Target sequence, a thermonuclease family protein from a Gammaproteobacteria bacterium: MCTVAGHLPGRVVRVLDGDRIVIDQRGVQTQVALAGIDAPELNQPWGQTAAAELYRTLGGAFVVVETATGNRNGVYGRIVFESRDIALDLLRLGLAWSTEPRDPGDARPHPYNVAEESARAARRGLWSDPTPIPPWEWRRHGPDAAD

Starting sequence, a 71-residue minibinder: SPEAIIEAFKGMDLDQQKRFLTQFQRENEHEPSSDEEEDEEFRVPRLSPEIQKLADRLFDIKVRKMIAEAQ

A model of the two together, with the target as the first chain:
């Protein structure tokens, strides 16, 4: 469960990939990763599409990032923009994987897990591929594995 | 004028302020800082320094209002 600890306002000035952006606040730029999801890397199938969708939605937008914790290298946070949870929308489109824990006995699964399952059932986005590679596996064995 | 814009903005509710900032950004992004590399990196065109200062002030006002209303 993500606990919101703070708010980081800024204008989105760059999208790095389908789950990472850069916001600018008075000249200070901060890299923000969308909490609770993991999107395909830019060089991974669907990665350009996920980044393009995030750019379409948030590029140039003024947002407040709801952070759980922060550090000087970057933050993980949740962005609600125009009354929509952006990570949730990406999941519904099949443009990201939920990283929220799955409790088999939980009568009320996390909304991100529900959104991913909806995209899987509809074969949206990356779920149209019969054997999609998760980004965490892609990072281990793909072209960007050097880091 | 910047002060007239700020005063009008202060009188808006949060939904109006959100829409204003979205439109303000769109109308003022004609600054030609973007190039082909920015599209590949998904970089947003820059605002001019004077417009950026105004945008920062407007957004600060909106954030303060948002916090006050959430109490």
């Amino acid at each position: 469960m993500c606990t919101v600890a703070g708010h980081l306002p800024g204008r989105v000035v760059r999208v790095l990939d389908g789950d990472r952006i850069v916001i600018d606040q008075r000249g200070v730029q901060t890299q923000v990763a969308l909490a609770g999801i993991d999107a395909p890397e830019l060089n991974q199938p669907w990665g350009q599409t996920a980044a393009a969708e995030l750019y379409r939605t948030l590029g140039g937008a003024f947002v407040v990032v709801e952070t759980a914790t922060g550090n000087r290298n970057g933050v993980y946070g949740r962005i609600v923009f125009e009354s929509r949870d952006i990570a949730l929308d990406l999941l519904r489109l099949g443009l990201a994987w939920s990283t929220e824990p799955r409790d088999p006995g939980d009568a009320r699964p996390h909304p991100y897990n529900v959104a991913e399952e909806s995209a899987r059932a509809a074969r949206r986005g990356l779920w149209s591929d019969p054997t999609p590679i998760p980004p965490w596996e892609w990072r281990r064995h793909g072209p960007d594995a050097a880091d | 004028s910047p002060e007239a814009i700020i005063e009008a903005f202060k009188g808006m509710d949060l939904d109006q302020q959100k829409r204003f900032l979205t439109q303000f950004q769109r109308e003022n992004e004609h600054e030609p800082s973007s190039d082909e590399e920015e599209d590949e990196e998904f970089r947003v065109p820059r605002l001019s320094p004077e417009i950026q200062k105004l945008a920062d002030r407007l957004f600060d006002i909106k954030v303060r209002k948002m916090i006050a209303e959430a109490q």

The site combined a hydrophobic surface on the target's strands (P9, F62, V64), a strand edge (V13, V15) beside a helix carrying Y55, and the arginines R11, R14 and R26. The binder met it with helices 2 and 3 and the long loop between them. All structures and binding outcomes described here were computed, and none was measured.

In trial 1, R43->E and V44->F in the binder's loop came out ahead in the prediction. Binder E43 kept a backbone hydrogen bond to target Y55 and removed a positive charge from beside target R14. Binder F44 retained the backbone pairing with target V13 and extended its packing to V12, R14, V15 and Y55. Either fuller packing or reduced repulsion could have helped, and both replacements entered the parent sequence, the best design so far and the basis for the next trial.

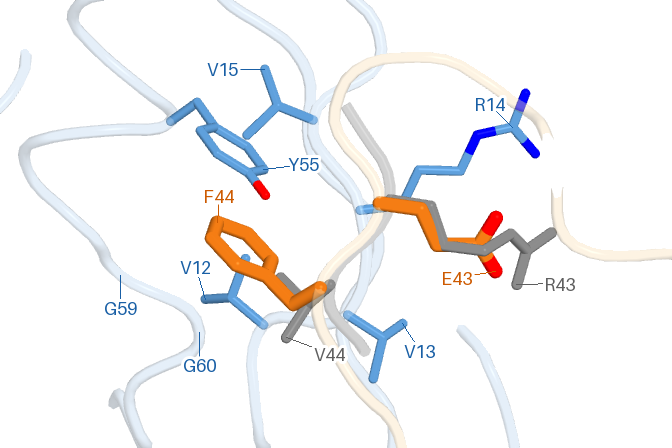
V44->F and R43->E near target V13, R14 and Y55, with old side chains gray, new ones orange and target residues blue. Here and below, any dashes link polar atoms that lie close in one sampled model; some don't hold up in repeat predictions, and the text doesn't count them.

Trial 2, A55->W and F59->V in helix 3, ranked far worse than the parent sequence. Binder A55 had rested against target F62, while F59 had covered target P9, F62, V63 and V64. The variant could not be placed reliably, so crowding by tryptophan and lost coverage with valine remained possibilities only.

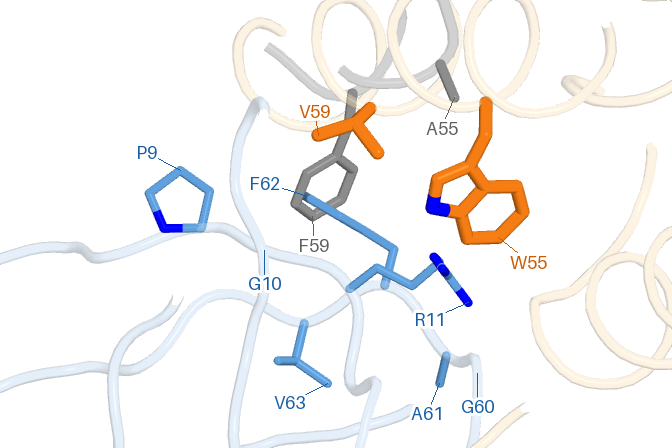
F59->V and A55->W near target P9, F62 and V63.

In trial 3, the loop replacements E29->D and L47->W were strongly disfavored by the calculation. Both original residues had engaged target R11, E29 through a salt bridge and L47 through packing. A shorter acid and a bulkier ring may have fitted poorly there, but no dependable complex emerged to show it.

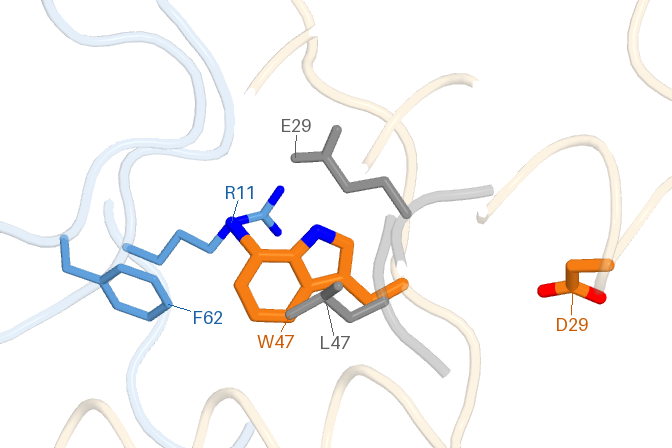
L47->W and E29->D near target R11 and F62.

Trial 4 combined Q25->E in helix 2 with K62->F in helix 3, and predicted affinity was much higher. Binder Q25 had touched target R11 and hydrogen-bonded to the G60 backbone. In a shifted pose, E25 packed against both and formed a salt bridge with R11, while binder E29 and E40 lost their bridges to target R11 and R14. Binder K62 had made no stable contact, whereas the new phenylalanine lay against target P9, F62 and V64, plausibly burying hydrophobic surface. The two contributions were not separated, and both replacements were carried forward.

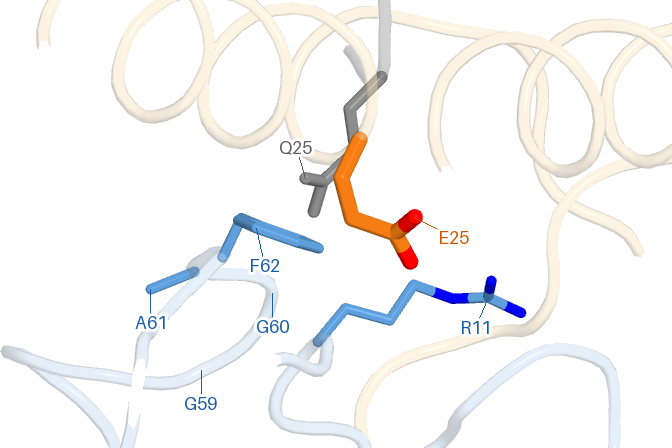
Q25->E near target R11 and G60.

With L21->G in helix 2 and E43->A in the loop, trial 5 fell far behind the new parent sequence. Binder L21 had packed against target F62, which glycine only grazed, and A43 made marginal contact where E43 had hydrogen-bonded to target Y55. Glycine removes a hydrophobic side chain and tends to destabilize helices, which may explain part of the decline.

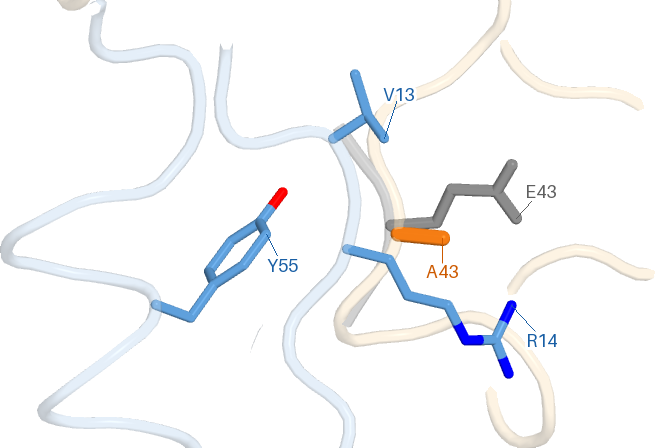
E43->A near target V13, R14 and Y55.

Trial 6 introduced T22->S in helix 2 and Q52->E, F59->R and F62->Y in helix 3, and ranked far worse. Binder S22 lost threonine's packing with target A61 and F81 and its hydrogen bond to the target F62 backbone. Binder E52 brought a negative charge close to target D24. In the altered pose, binder R59 and Y62 packed only against target F62, leaving neither on P9. Both repulsion and reduced hydrophobic coverage may have contributed.

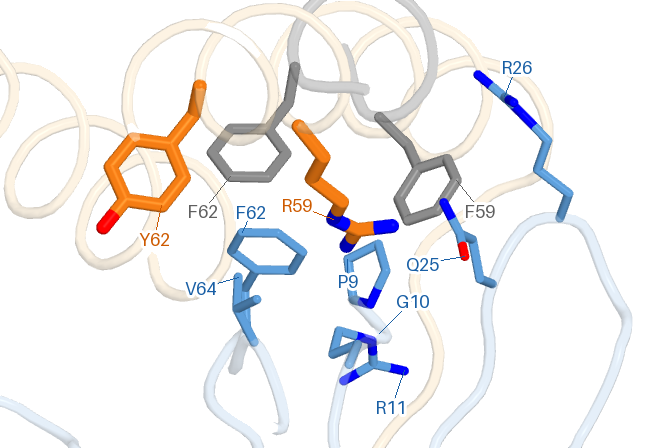
F59->R and F62->Y near target P9, F62 and V64.

In trial 7, F42->L, E43->Y and F44->L in the loop, with M66->V in helix 3, gave much lower predicted affinity. Binder F42 had packed against target V15, A51, A52 and Y55, binder F44 against V13, Y55, G59 and G60, and binder M66 against V4 and P9. Smaller aliphatic side chains might fill these spaces less well, although the variant's placement was too uncertain to establish a cause.

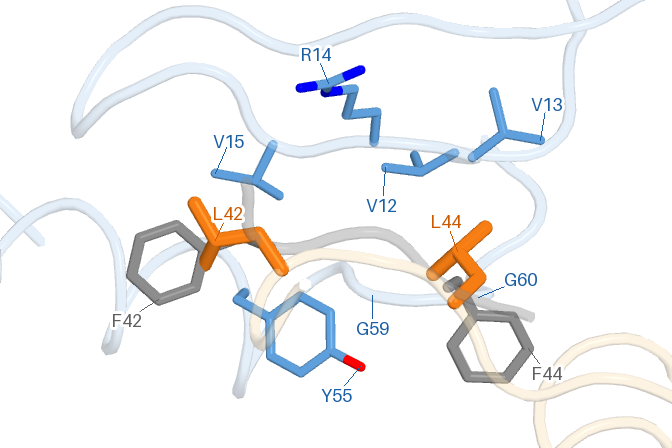
F44->L and F42->L near target V13, V15 and Y55.

Trial 8, E43->A with F62->H, came out far behind in the prediction. No reliable binding arrangement was found. In the parent sequence, binder residue 43 had held target Y55 through its backbone, which alanine could also supply. The more polar histidine may have been a poor substitute for phenylalanine against target P9, F62 and V64, but its effect was not isolated.

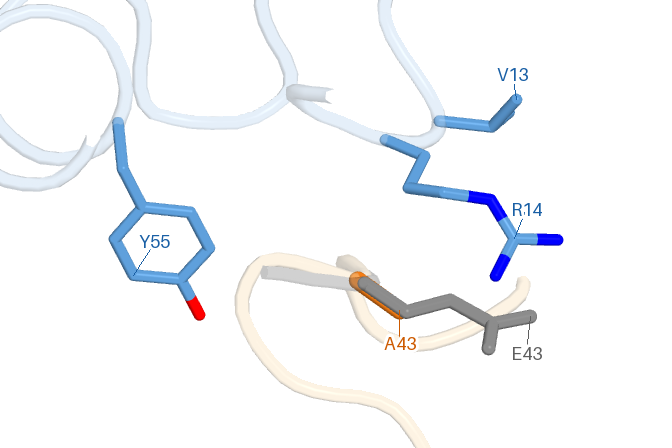
E43->A near target V13, R14 and Y55.

The replacements of trial 9, K18->Q, E41->Q, E43->N and V63->H, were heavily disfavored. In helix 2, binder Q18 only brushed target F62 and V64, where lysine had packed. In the loop, Q41 exchanged a salt bridge with target R14 for a hydrogen bond to target Q48. Binder N43 and H63 gained packing against target R14 and P9, respectively, but binder R26 lost its hydrogen bonds to the target backbone. Loosening along helix 2 may have outweighed the gains.

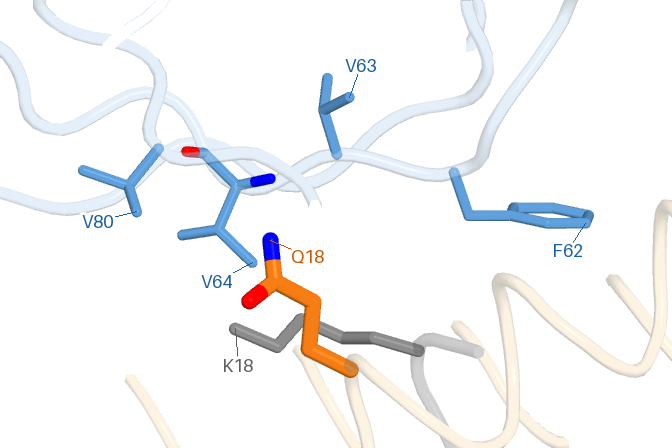
K18->Q near target F62, V64 and V80.

Trial 10, E25->M and E43->R, ranked about level with the parent sequence, which was retained. Binder M25 still lay against target R11 but lost the salt bridge and the contact with target G60. Binder R43 kept the backbone bond to target Y55 and again packed beside the like-charged target R14. Unless the two effects cancelled, neither acid was essential.

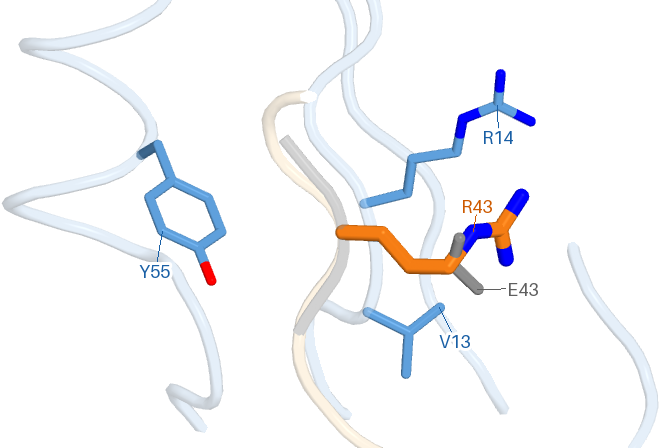
E43->R near target V13, R14 and Y55.

For K18->F, E41->W, F44->N and F62->V in trial 11, predicted affinity was far lower. Binder F18 preserved lysine's contacts, but W41 lost the salt bridge to target R14. Binder N44 kept its backbone pairing and hydrogen-bonded to target G60, yet no longer packed against Y55, and binder V62 did not reach target P9 or V64. The result was consistent with a cost for losing the two original rings, though neither was tested alone.

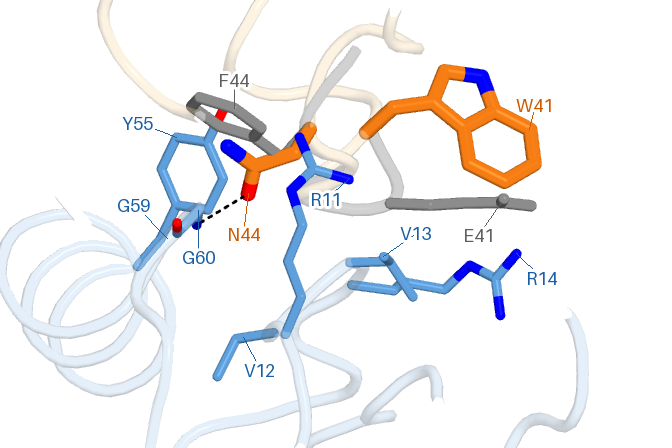
F44->N and E41->W near target V13, R14 and Y55.

Trial 12 placed D56->E and F59->L in helix 3 and ranked much worse. Binder E56 stayed against target R26 and hydrogen-bonded to its backbone, but approached the acidic target D24. Binder L59 kept target P9 and F62, gaining G10 while losing Q25 and R26. The pose moved, and binder K18 and L21 came off target F62, suggesting that even conservative changes in one helix could unsettle the other.

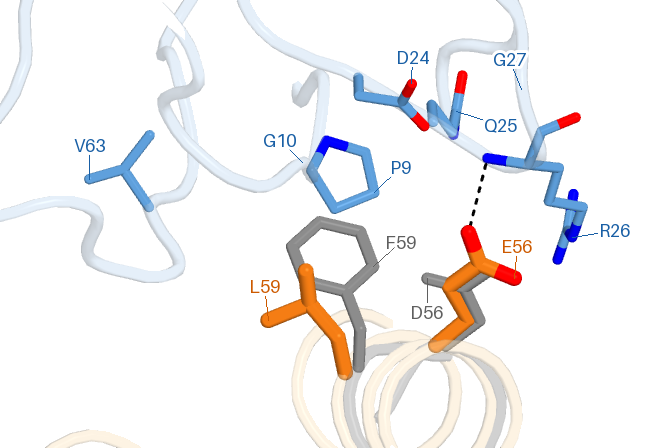
F59->L and D56->E near target P9, D24 and R26, with the old binder laid onto the new pose.

In trial 13, the loop replacements E29->A, E37->N, E41->P and E43->A were favored by the calculation. Binder residue 29 had no stable contact before or after, N37 just reached target R14, P41 gave up the salt bridge to that arginine, and A43 kept the backbone bond to target Y55. These contacts did not explain the gain. Proline may have restrained the loop, or removing acids may have eased repulsion within it. All four replacements joined the parent sequence.

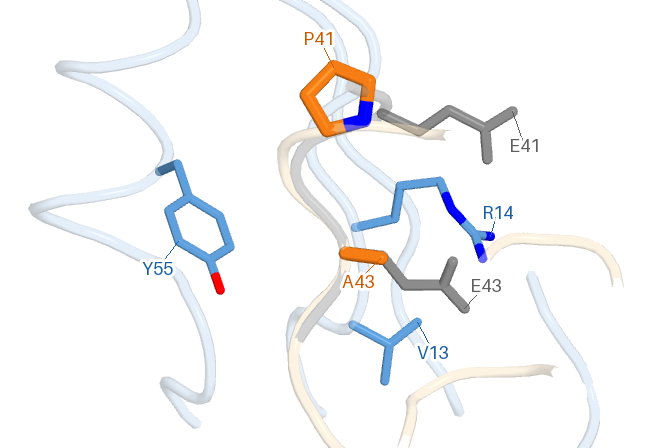
E43->A and E41->P near target V13, R14 and Y55.

Trial 14, K18->A and M66->L, left predicted affinity essentially unchanged, and neither replacement was kept. Binder A18 retained only a glancing contact with target F62 in place of lysine's packing against F62 and V64. Binder L66 covered target V4 and P9 as methionine had. The lysine thus appeared dispensable, and leucine seemed an adequate hydrophobic substitute.

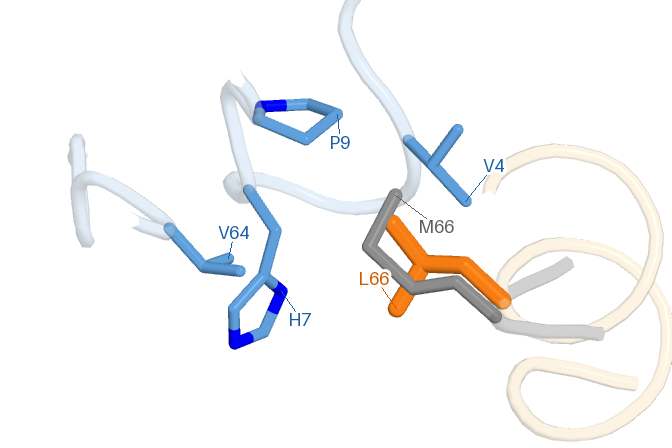
M66->L near target V4 and P9.

Trial 15 combined N37->L, E38->A, F44->V and F62->H and finished far behind in the prediction. Binder L37 and A38 made no lasting contact, and their predecessors had made little or none. As the pose shifted, binder V44 lost the backbone pairing with target V13 and the packing against G60, while binder H62 disengaged from the target. Weakening both the strand edge and the hydrophobic surface contacts probably accounted for the decline.

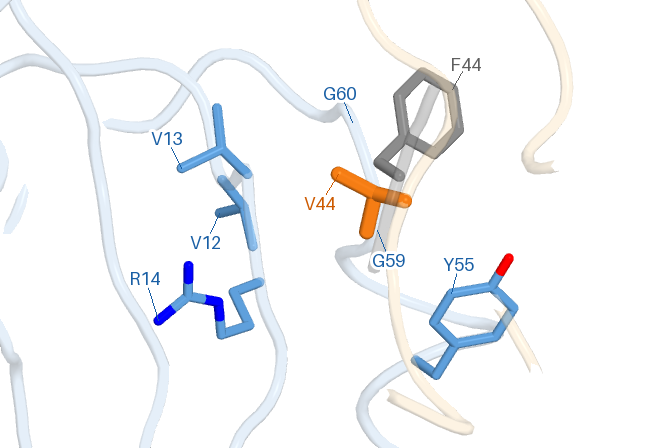
F44->V near target V13, Y55 and G60.

In trial 16, F44->Q and D56->E ranked far worse. Binder Q44 maintained the backbone pairing with target V13 but lost the packing against Y55, as asparagine had. Binder E56 and D60 no longer packed against target R26, and binder F62 lost target P9. Either the missing ring or the longer acid could have been responsible.

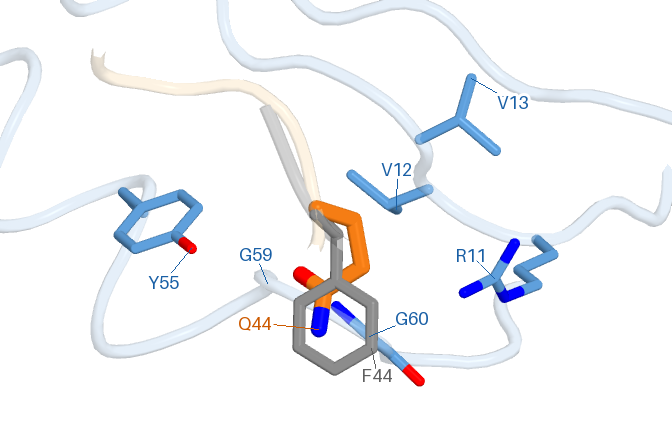
F44->Q near target V13, Y55 and G60.

Trial 17, P45->H in the loop with D56->L, D60->S and A70->E in helix 3, was strongly disfavored. Binder P45 and A70 had been peripheral, whereas D56 and D60 had both packed against target R26, with D60 forming a salt bridge. Removing the acids around this arginine was a plausible cause, but the modelled complex was too uncertain to confirm it.

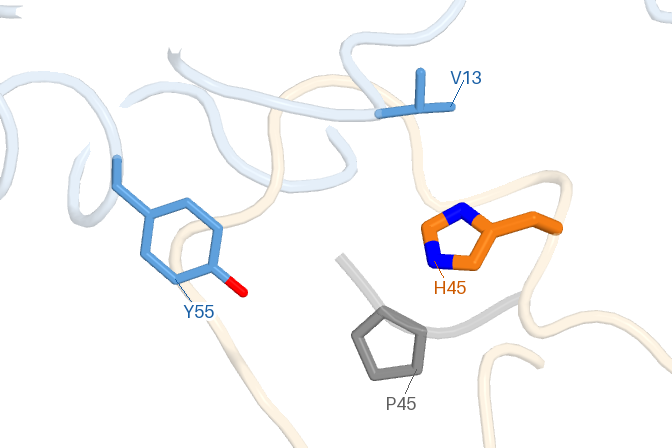
P45->H near target V13 and Y55, with the variant laid onto the earlier design's pose.

With P2->A in helix 1 and A43->R in the loop, trial 18 ranked on a par with the parent sequence and was not adopted. Binder residue 2 had no stable target contact in either form. Binder R43 kept the backbone bond to target Y55 and packed beside target R14 despite their like charges, suggesting that side-chain identity mattered little at this position.

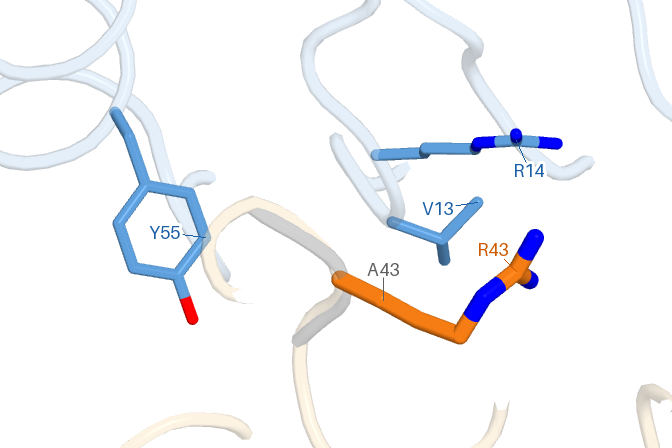
A43->R near target V13, R14 and Y55.

In trial 19, R26->M in helix 2 and I67->W in helix 3 lowered predicted affinity. Binder R26 had hydrogen-bonded to the backbone of target T57 and G59 and packed against G60. Methionine, whose side chain cannot donate such bonds, only skimmed G59. Binder W67 contacted target V4 as isoleucine had, so the lost hydrogen bonds offered the likelier, though unproven, explanation. The parent sequence was retained.

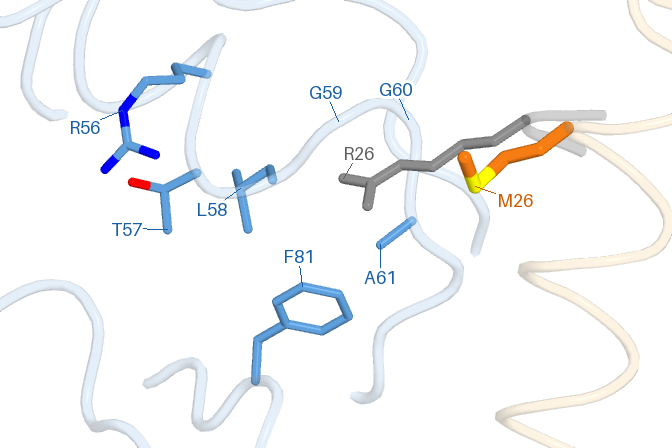
R26->M near target T57, G59 and G60.

The best design overall was the sequence from trial 13: SPEAIIEAFKGMDLDQQKRFLTQFERENAHEPSSDENEDEPFAFPRLSPEIQKLADRLFDIFVRKMIAEAQ

It differed from the start by Q25->E, E29->A, E37->N, E41->P, R43->A, V44->F and K62->F. It ranked far better than the starting design, and its interface was predicted with confidence.

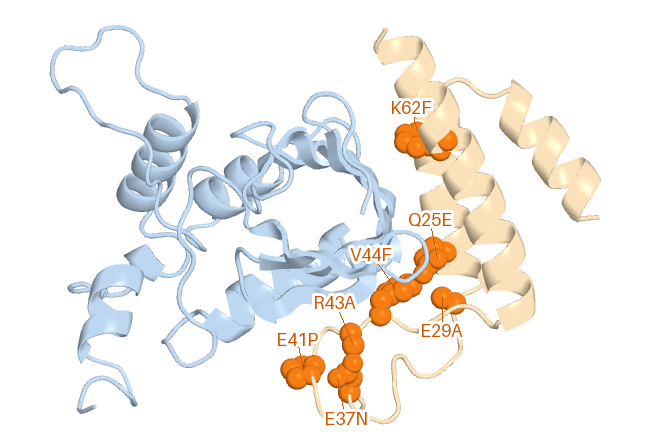
The whole final complex, with the target pale blue, the binder pale orange and side chains that differ from the start as orange spheres.

Overall, the predictions favored a binder with phenylalanines in two regions. In the loop, binder F42 and F44 paired their backbones with target V15 and V13 and packed against Y55. In helix 3, binder F59 and F62 covered the surface around target P9 and F62. Supporting these were a hydrophobic L21 and a hydrogen-bonding T22 on the binder's helix 2, its R26 as a donor to the target backbone, its D56 and D60 beside target R26, and methionine or leucine at binder position 66. A less acidic loop containing P41 was also favored. In the combinations tried, the binder tolerated alanine at 18, glutamate or methionine at 25, and glutamate, alanine or arginine at 43.

The calculation disfavored designs that made the interface phenylalanines smaller or more polar, put glycine at binder position 21, brought acids near target D24, or removed the polar side chains at binder positions 26, 56 and 60. Because every trial changed several residues, these preferences for individual positions remained inferences.